Nanobody design against a DUF6894 family protein from Methylobacterium

Target sequence: MPRFFIDTDDGRMTVTDEDGYELANVRAARDLAVRALCEMTQGDPGPADRRALSARVRSADGRTLYSVALTLTGEWWTAPHAA

Starting nanobody (numbered sequentially along the chain, as is the target): QVQLVESGGGVVQAGGSLRLSCAASGSTSNIWTMAWYRQAPGNVRRLVAAIGVYSGVPNYEDSVRGRFTISRDNAENTVSLQMNSLKPEDTAIYYCNVNKGPGAYSGGIESWGQGTQVTVSS

In silico complex, binder last:
């Protein structure tokens, strides 16, 4: 199976994949990268109204094959600390 | 390859506390889940607690919920298990486990520690 590398960035930490994943094709690598982003959203959302998560699929020779991002943009239409 | 070093096991009286620690080293990129399992004599190895590295979300086996706390320390790639209100039933070998890849990735990328004995006496 070809090997693909999936790097992630949650805005606080960038993780470079040094091991990679043995996957059938680049479509499988893309699906795994998207799944990884979704898993990164499961925890505490934090207080910020803007947040970006991203992932990048690389080939074994370092070439970027796919990139994906999730962006949170929130906007208050009321006072945020209303009691 | 990930190398896992466990510490903190020992003998304690019922009602006491222990803190287990596990440090991961080597090829530590893409660790998505860190977990503790335990195996009592004559039983299969069973999950005790797991934590998502990126999500921070803990999960617990029912019998330890409220008594045990899994956490990642501020140090990178270290997972701890705080065990309070220990019972004789908690006596087992406790194993650290890491899994590389997001959930449902079935590539078999797991690493295990050698285990640390926890013995809870009456």
């Amino acid at each position: 199976m070809p090997r693909f590398f999936i790097d992630t960035d949650d805005g606080r930490m960038t993780v470079t994949d040094e091991d990679g994943y043995e996957l059938a094709n680049v479509r499988a690598a893309r699906d795994l990268a998207v799944r990884a982003l979704c898993e990164m959203t499961q925890g505490d959302p934090g207080p910020a109204d803007r947040r970006a998560l991203s992932a990048r699929v690389r080939s074994a020779d370092g070439r970027t094959l796919y990139s994906v991002a999730l962006t949170l943009t929130g906007e208050w239409w009321t006072a945020p600390h209303a009691a | 390859q990930v190398q896992l070093v466990e510490s903190g096991g020992g003998v304690v009286q019922a009602g006491g506390s222990l803190r287990l620690s596990c440090a991961a080293s080597g090829s530590t990129s893409n660790i998505w889940t860190m977990a503790w399992y335990r195996q009592a004599p004559g039983n299969v190895r069973r999950l005790v607690a797991a934590i998502g590295v990126y999500s921070g979300v803990p999960n617990y086996e029912d019998s330890v919920r409220g008594r045990f706390t899994i956490s990642r320390d501020n140090a990178e790639n270290t997972v701890s298990l705080q065990m309070n209100s220990l019972k004789p039933e908690d006596t087992a070998i406790y194993y650290c486990n890491v899994n590389k890849g997001p959930g449902a990735y079935s590539g078999g990328i797991e690493s295990w520690g050698q285990g640390t004995q926890v013995t809870v006496s009456s």

All structures and outcomes here are computed predictions, and none has been tested by experiment.

Round 1. Against the parent sequence, which is the best design so far, Val57Phe likely loses on binding. Binder Val57, in CDR2, only grazes target Gln42, and with phenylalanine the model cannot place the nanobody reliably. A rigid aromatic ring may be too bulky for this spot. The mutation is dropped.

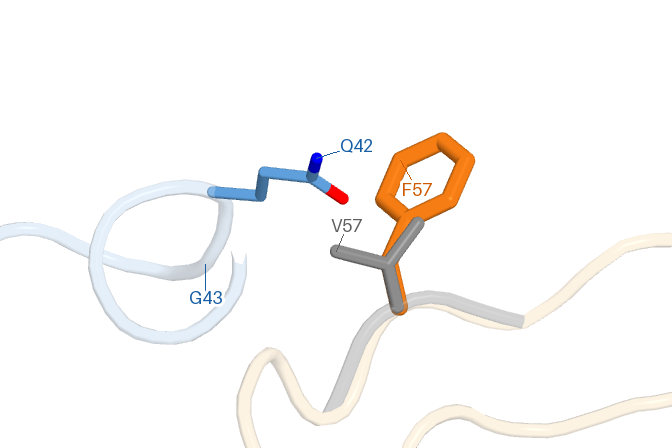
Val57Phe, overlaid on the parent's pose near target Gln42 and Gly43, with the old side chain in gray, the new one in orange and target residues in blue. Each close-up shows one of several predicted models, with close polar atoms joined by dashes; a bond that most other predictions lack is treated as absent in the text.

Round 2. Think of Tyr54Asn as a predicted downgrade to binding. Binder Tyr54, also in CDR2, rests against Met40 on a target helix, and the asparagine variant has no dependable binding arrangement. A small polar amide is probably a poor substitute for a ring that can cover nonpolar surface. Tyr54 stays.

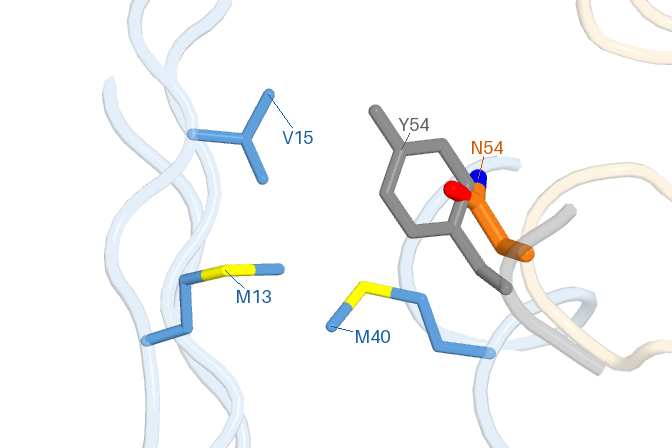
Tyr54Asn with target Met13, Val15 and Met40.

Round 3. Pro58Leu is likely, relative to the parent sequence, highly beneficial for binding the target. Neither residue at this CDR2 position makes lasting contact with the target. Elsewhere, binder Ala104 comes to lie against target Arg35, while Tyr54 leaves Met40. Proline restricts the backbone, so replacing it may let the nanobody settle differently, but the contacts do not establish the cause. Pro58Leu is carried forward into the new parent sequence.

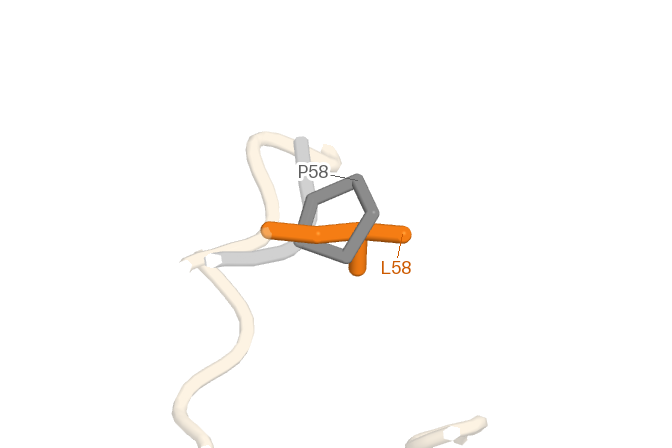
Pro58Leu, with no target residue near enough to be drawn.

Round 4. Val57Phe is evaluated again, now alongside Leu58, and the result is predicted to be a much looser binder than the parent sequence. In this parent, binder Val57 sits against target Gln42. Phenylalanine again leaves the placement uncertain, suggesting that the ring fits poorly whichever residue is next door. Val57 is retained.

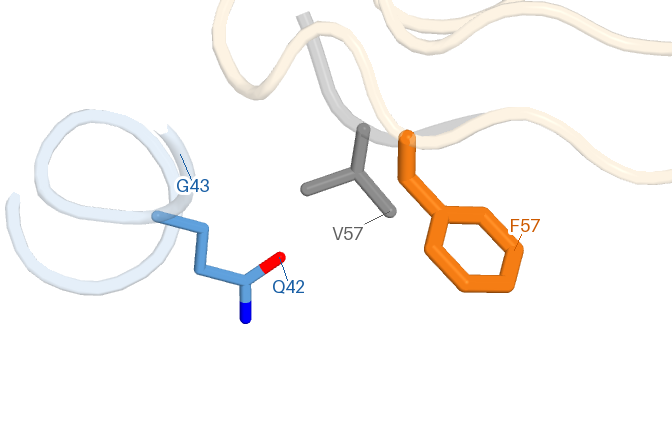
Val57Phe with target Gln42 and Gly43.

Round 5. With Ala104Ile, binding to the target drops sharply, per the model. Binder Ala104, in CDR3, lies against Arg35 on the target helix, and the isoleucine variant yields no trustworthy complex. A methyl group can tuck in beside the aliphatic stem of an arginine, where a larger, branched side chain may push the loop away. The mutation is discarded.

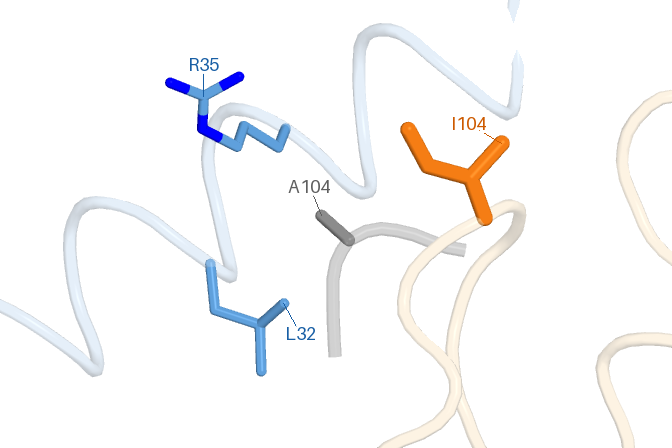
Ala104Ile, overlaid on the parent's pose near target Leu32 and Arg35.

Round 6. Predicted affinity after Tyr105Ile stands far below that of the parent sequence. Binder Tyr105, in CDR3, nestles among target Tyr21, Leu23 and Leu32 and hydrogen bonds to the backbone of Glu22. With isoleucine, no clear binding mode emerges. Isoleucine is hydrophobic, but it has neither the flat ring nor the hydroxyl, and either loss could matter. Tyr105 stays.

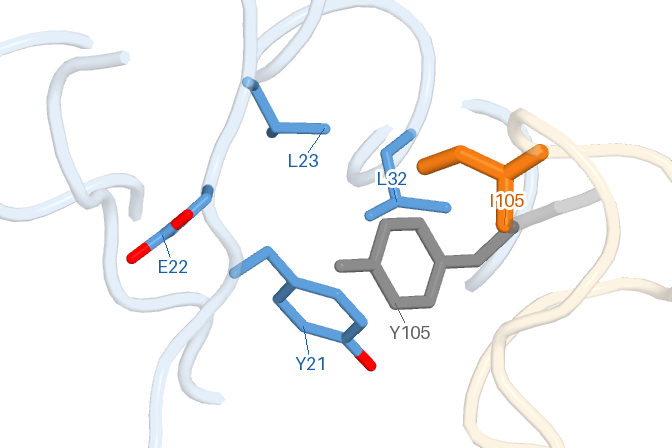
Tyr105Ile with target Tyr21, Glu22, Leu23 and Leu32.

Round 7. Against the parent sequence, Trp32Val likely loses heavily on binding. Binder Trp32, in CDR1, spreads over Ala36, Glu39 and Met40 of the target helix and hydrogen bonds to target Tyr21. The model cannot settle on a position for the valine variant. Valine presumably covers too little of the helix, and its side chain cannot hydrogen bond. The parent is unchanged.

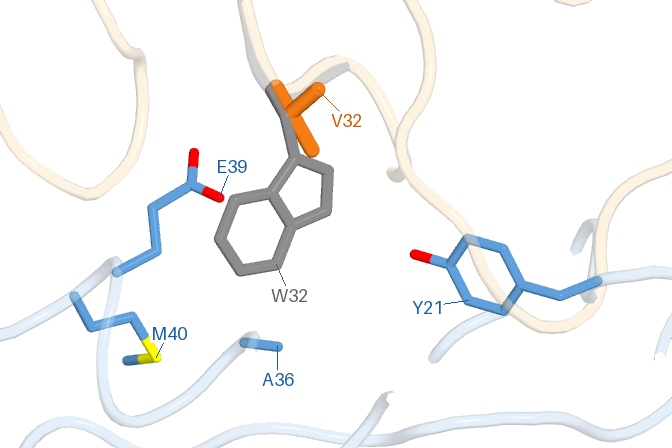
Trp32Val, overlaid on the parent's pose near target Tyr21, Ala36, Glu39 and Met40.

Round 8. Think of Tyr105Arg as a large predicted downgrade to binding. The binder gives up the ring that meets target Tyr21, Leu23 and Leu32, and its placement becomes unreliable. Arginine could in principle donate a hydrogen bond to the target's Glu22 backbone, but a flexible, charged side chain seems ill suited to these largely nonpolar surroundings. The mutation is dropped.

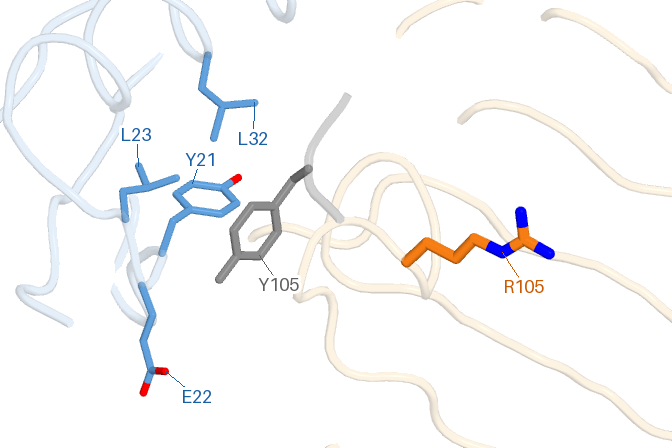
Tyr105Arg, overlaid on the parent's pose near target Tyr21, Glu22, Leu23 and Leu32.

Round 9. Ala104Asp is likely, relative to the parent sequence, strongly detrimental to binding the target. One might expect aspartate to turn the alanine's contact with target Arg35 into a salt bridge, but no convincing complex forms in the model. Read with the isoleucine result, this suggests that the position needs a small side chain more than a complementary charge. Ala104 is kept.

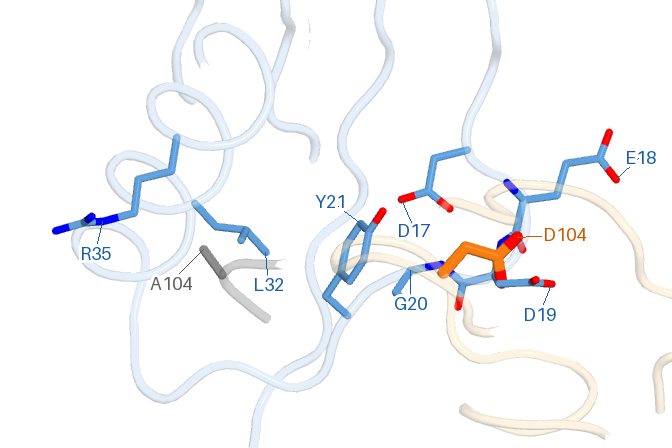
Ala104Asp, overlaid on the parent's pose, with target Leu32, Arg35 and the loop from Asp17 to Tyr21.

Round 10. The mutation under evaluation is Val57Ala, and it is expected to give a much looser binder than the parent sequence. Alanine trims away the methyl groups available to meet target Gln42, and the variant's position is poorly defined. Since both a larger and a smaller residue fare worse, valine's intermediate size and branched shape may be what suits this site. Val57 stays.

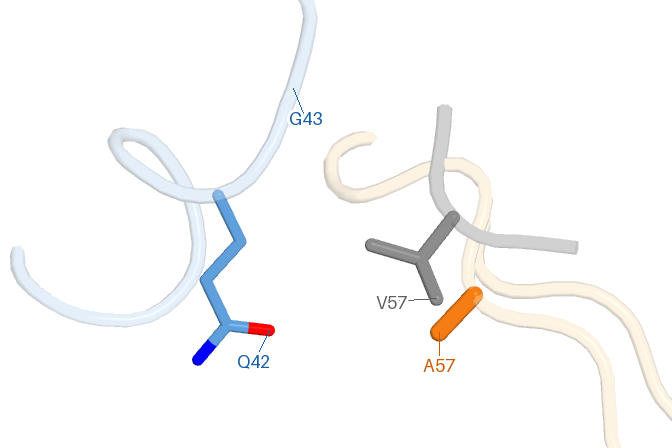
Val57Ala with target Gln42 and Gly43.

Round 11. With Asn30Tyr, binding drops steeply, per the model. Binder Asn30, in CDR1, hydrogen bonds to target Asp17 and Tyr21 and leans on the latter. Tyrosine loses these bonds, instead bonding to the backbone of target Ile6 and touching Ile6, Thr8, Val15, Asp17 and Tyr21. Binder Tyr54 also returns to target Met40, and binder Lys100 gains a backbone hydrogen bond with target Tyr21. The wider contact does not explain the loss, though asparagine's compact polar pairing may simply be worth more. Asn30 is retained.

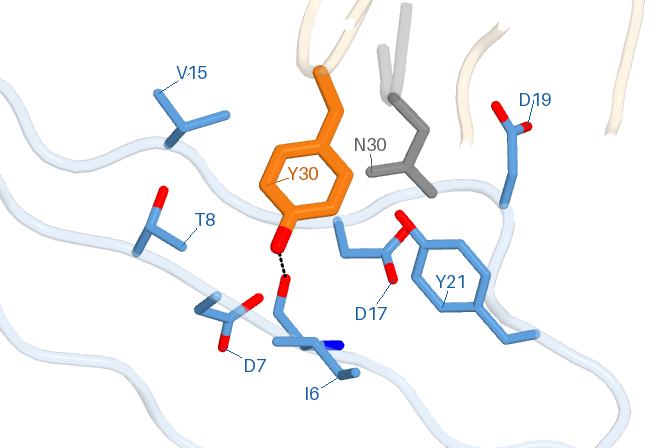
Asn30Tyr with target residues including Ile6, Thr8, Val15, Asp17 and Tyr21.

Round 12. Modelled affinity after Tyr105His stands well below that of the parent sequence. Histidine keeps an aromatic ring and can hydrogen bond, yet the variant cannot be placed with confidence. Shorter and more polar than tyrosine, it may be unable to fill the space by target Leu23 and Leu32 while reaching the Glu22 backbone. The mutation is discarded.

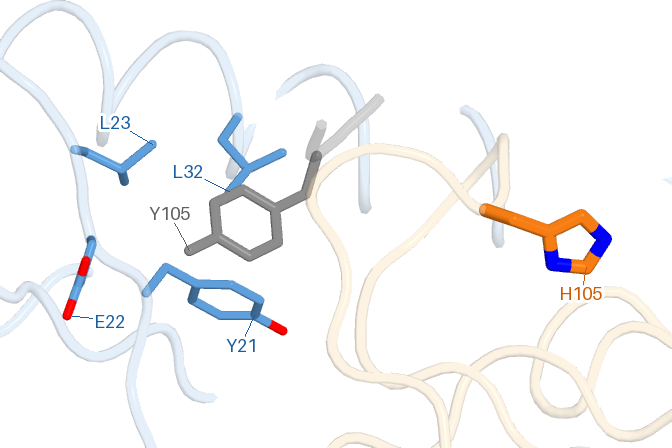
Tyr105His, overlaid on the parent's pose near target Tyr21, Glu22, Leu23 and Leu32.

Round 13. Against the parent sequence, Gly101Phe likely loses on binding by a wide margin. Binder Gly101, in CDR3, just brushes target Tyr21, and phenylalanine leaves the docking uncertain. Light contact need not mean spare room: the ring may crowd the interface, or the loop may need a backbone shape that glycine adopts most easily. Gly101 stays.

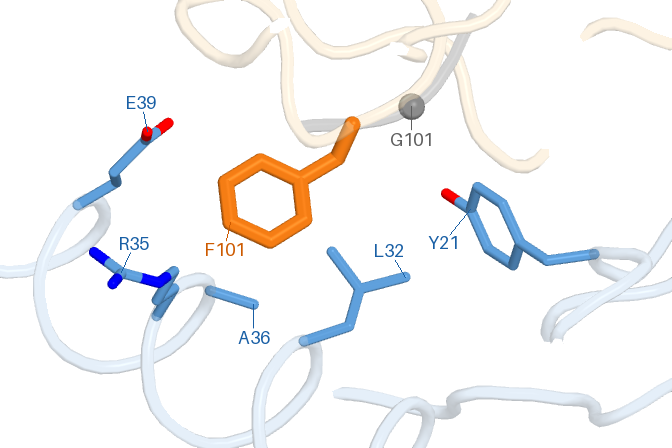
Gly101Phe with target Tyr21, Leu32, Arg35, Ala36 and Glu39.

Round 14. Think of Tyr105Leu as a major downgrade to predicted binding. Leucine would seem a natural partner for target Leu23 and Leu32, but no reliable arrangement replaces the one that tyrosine supports. As with isoleucine, hydrophobicity alone appears insufficient for a site that also offers the target's Tyr21 ring and Glu22 backbone. The parent is unchanged.

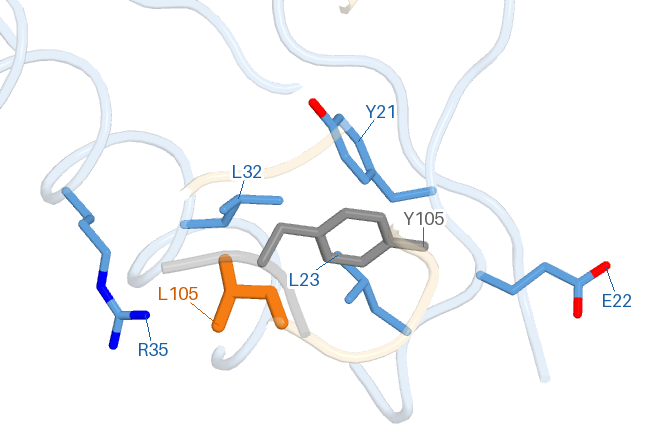
Tyr105Leu with target Tyr21, Glu22, Leu23, Leu32 and Arg35.

Round 15. Trp32Tyr is likely, relative to the parent sequence, very detrimental to binding the target. Tyrosine is aromatic and can hydrogen bond, but the model finds no firm placement for this variant. Together with the valine result, this suggests that the broad indole is needed to cover target Ala36, Glu39 and Met40, perhaps also to aim a hydrogen bond at target Tyr21. Trp32 is kept.

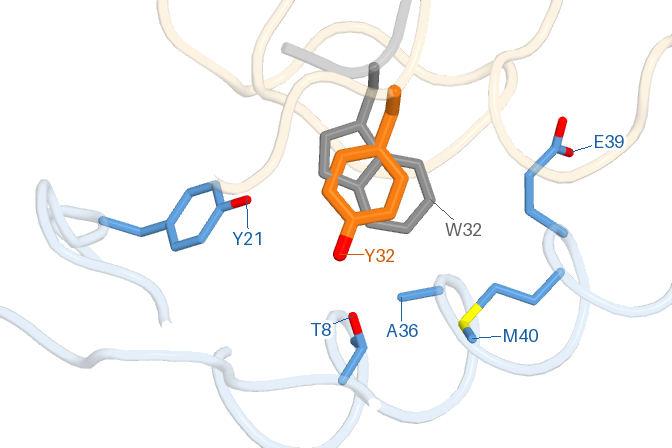
Trp32Tyr with target Thr8, Tyr21, Ala36, Glu39 and Met40.

Round 16. Here Tyr105Phe is evaluated, and the result is a far looser binder than the parent sequence in the prediction. The ring that meets target Tyr21, Leu23 and Leu32 is preserved, yet the binding mode becomes uncertain. Only the hydroxyl is removed, which points to the hydrogen bond with the target's Glu22 backbone as important. The other replacements here also lack a polar group held at the tip of a ring of this length. Tyr105 stays.

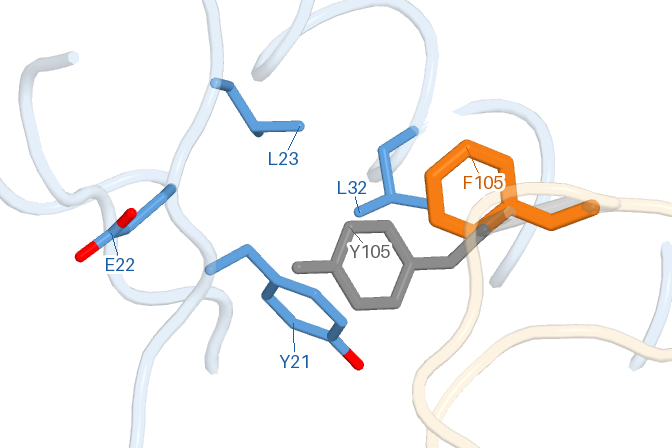
Tyr105Phe with target Tyr21, Glu22, Leu23 and Leu32.

Round 17. With Asn99Arg, binding to the target rises, per the model. Neither residue at this position, near the start of CDR3, holds a contact with the target, but binder Ser29 in CDR1 gains a hydrogen bond to the backbone of target Glu18. Arginine may shift the binder's loops, or its charge may complement the acidic target loop from a distance; the contacts leave the cause open. Asn99Arg joins Pro58Leu in the new parent sequence.

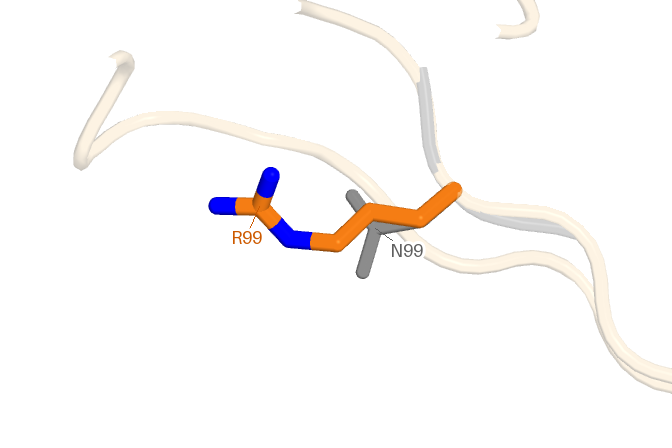
Asn99Arg, with no target residue close enough to appear.

Round 18. Computed affinity after Pro102Gly stands far below that of the parent sequence. Binder Pro102, in CDR3, fits against target Tyr21, Leu32 and Ala36, whereas the glycine variant has no well-defined position. Glycine removes the nonpolar ring and, following Gly101 and preceding Gly103, probably leaves the loop too flexible. Pro102 is retained.

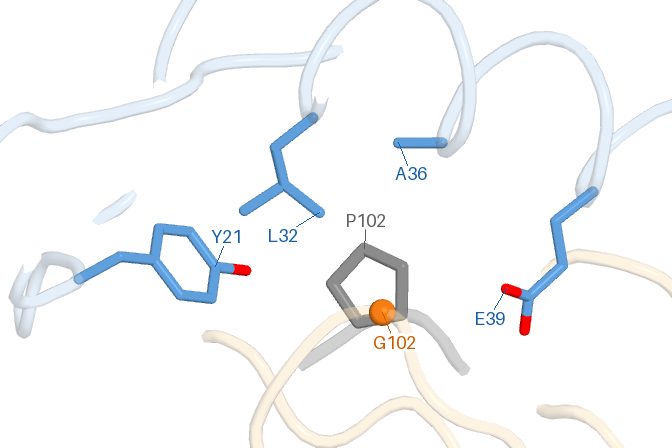
Pro102Gly, overlaid on the parent's pose near target Tyr21, Leu32, Ala36 and Glu39.

The best design overall carries Pro58Leu and Asn99Arg. It is predicted to bind far better than the starting nanobody, although the modelled interface is only moderately confident.

Final sequence: QVQLVESGGGVVQAGGSLRLSCAASGSTSNIWTMAWYRQAPGNVRRLVAAIGVYSGVLNYEDSVRGRFTISRDNAENTVSLQMNSLKPEDTAIYYCNVRKGPGAYSGGIESWGQGTQVTVSS

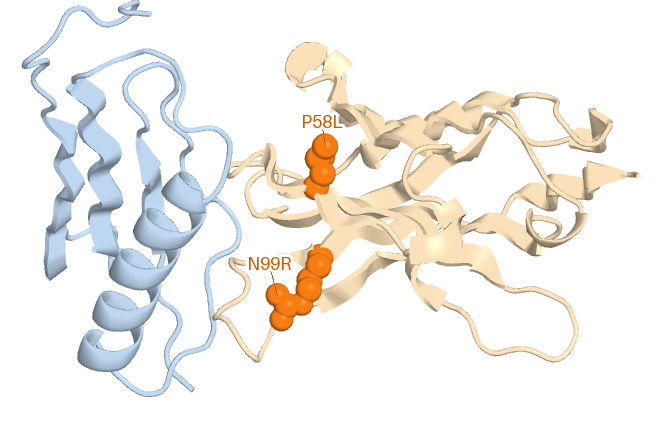
The whole final complex, with the target in pale blue, the binder in pale orange and the side chains that differ from the start as orange spheres.

The predictions favor a binder that spans the target's helical face, from Leu32 to Gln42, and the loop from Val15 to Leu23. In CDR3, they favor tyrosine at 105, with its ring among target Tyr21, Leu23 and Leu32 and a hydrogen bond to the Glu22 backbone. They also favor glycine at 101, proline at 102 against target Tyr21, Leu32 and Ala36, and a small alanine at 104 beside target Arg35. Binder Lys100 forms a salt bridge with target Asp19, and the backbone of binder Gly103 bonds to target Glu39, though neither position was varied.

In CDR1, the predictions favor a broad tryptophan at 32 over target Ala36, Glu39 and Met40, and a compact, polar asparagine at 30, which in the final model bonds to target Asp17 and the Gly20 backbone. The untested binder Ser27 and Ser29 add hydrogen bonds to the same acidic loop. In CDR2, they favor valine at 57 against target Gln42 and tyrosine at 54, which ends up against target Val15.

The changes to avoid, on these predictions, are added bulk at binder positions 30, 57, 101 and 104, an acidic residue at 104, smaller side chains at 32, 54, 57 and 102, and even close substitutes for Tyr105. Both predicted gains, leucine at 58 and arginine at 99, lie at positions without lasting target contact. The predictions therefore favor preserving the contacting side chains and varying the residues that support their loops.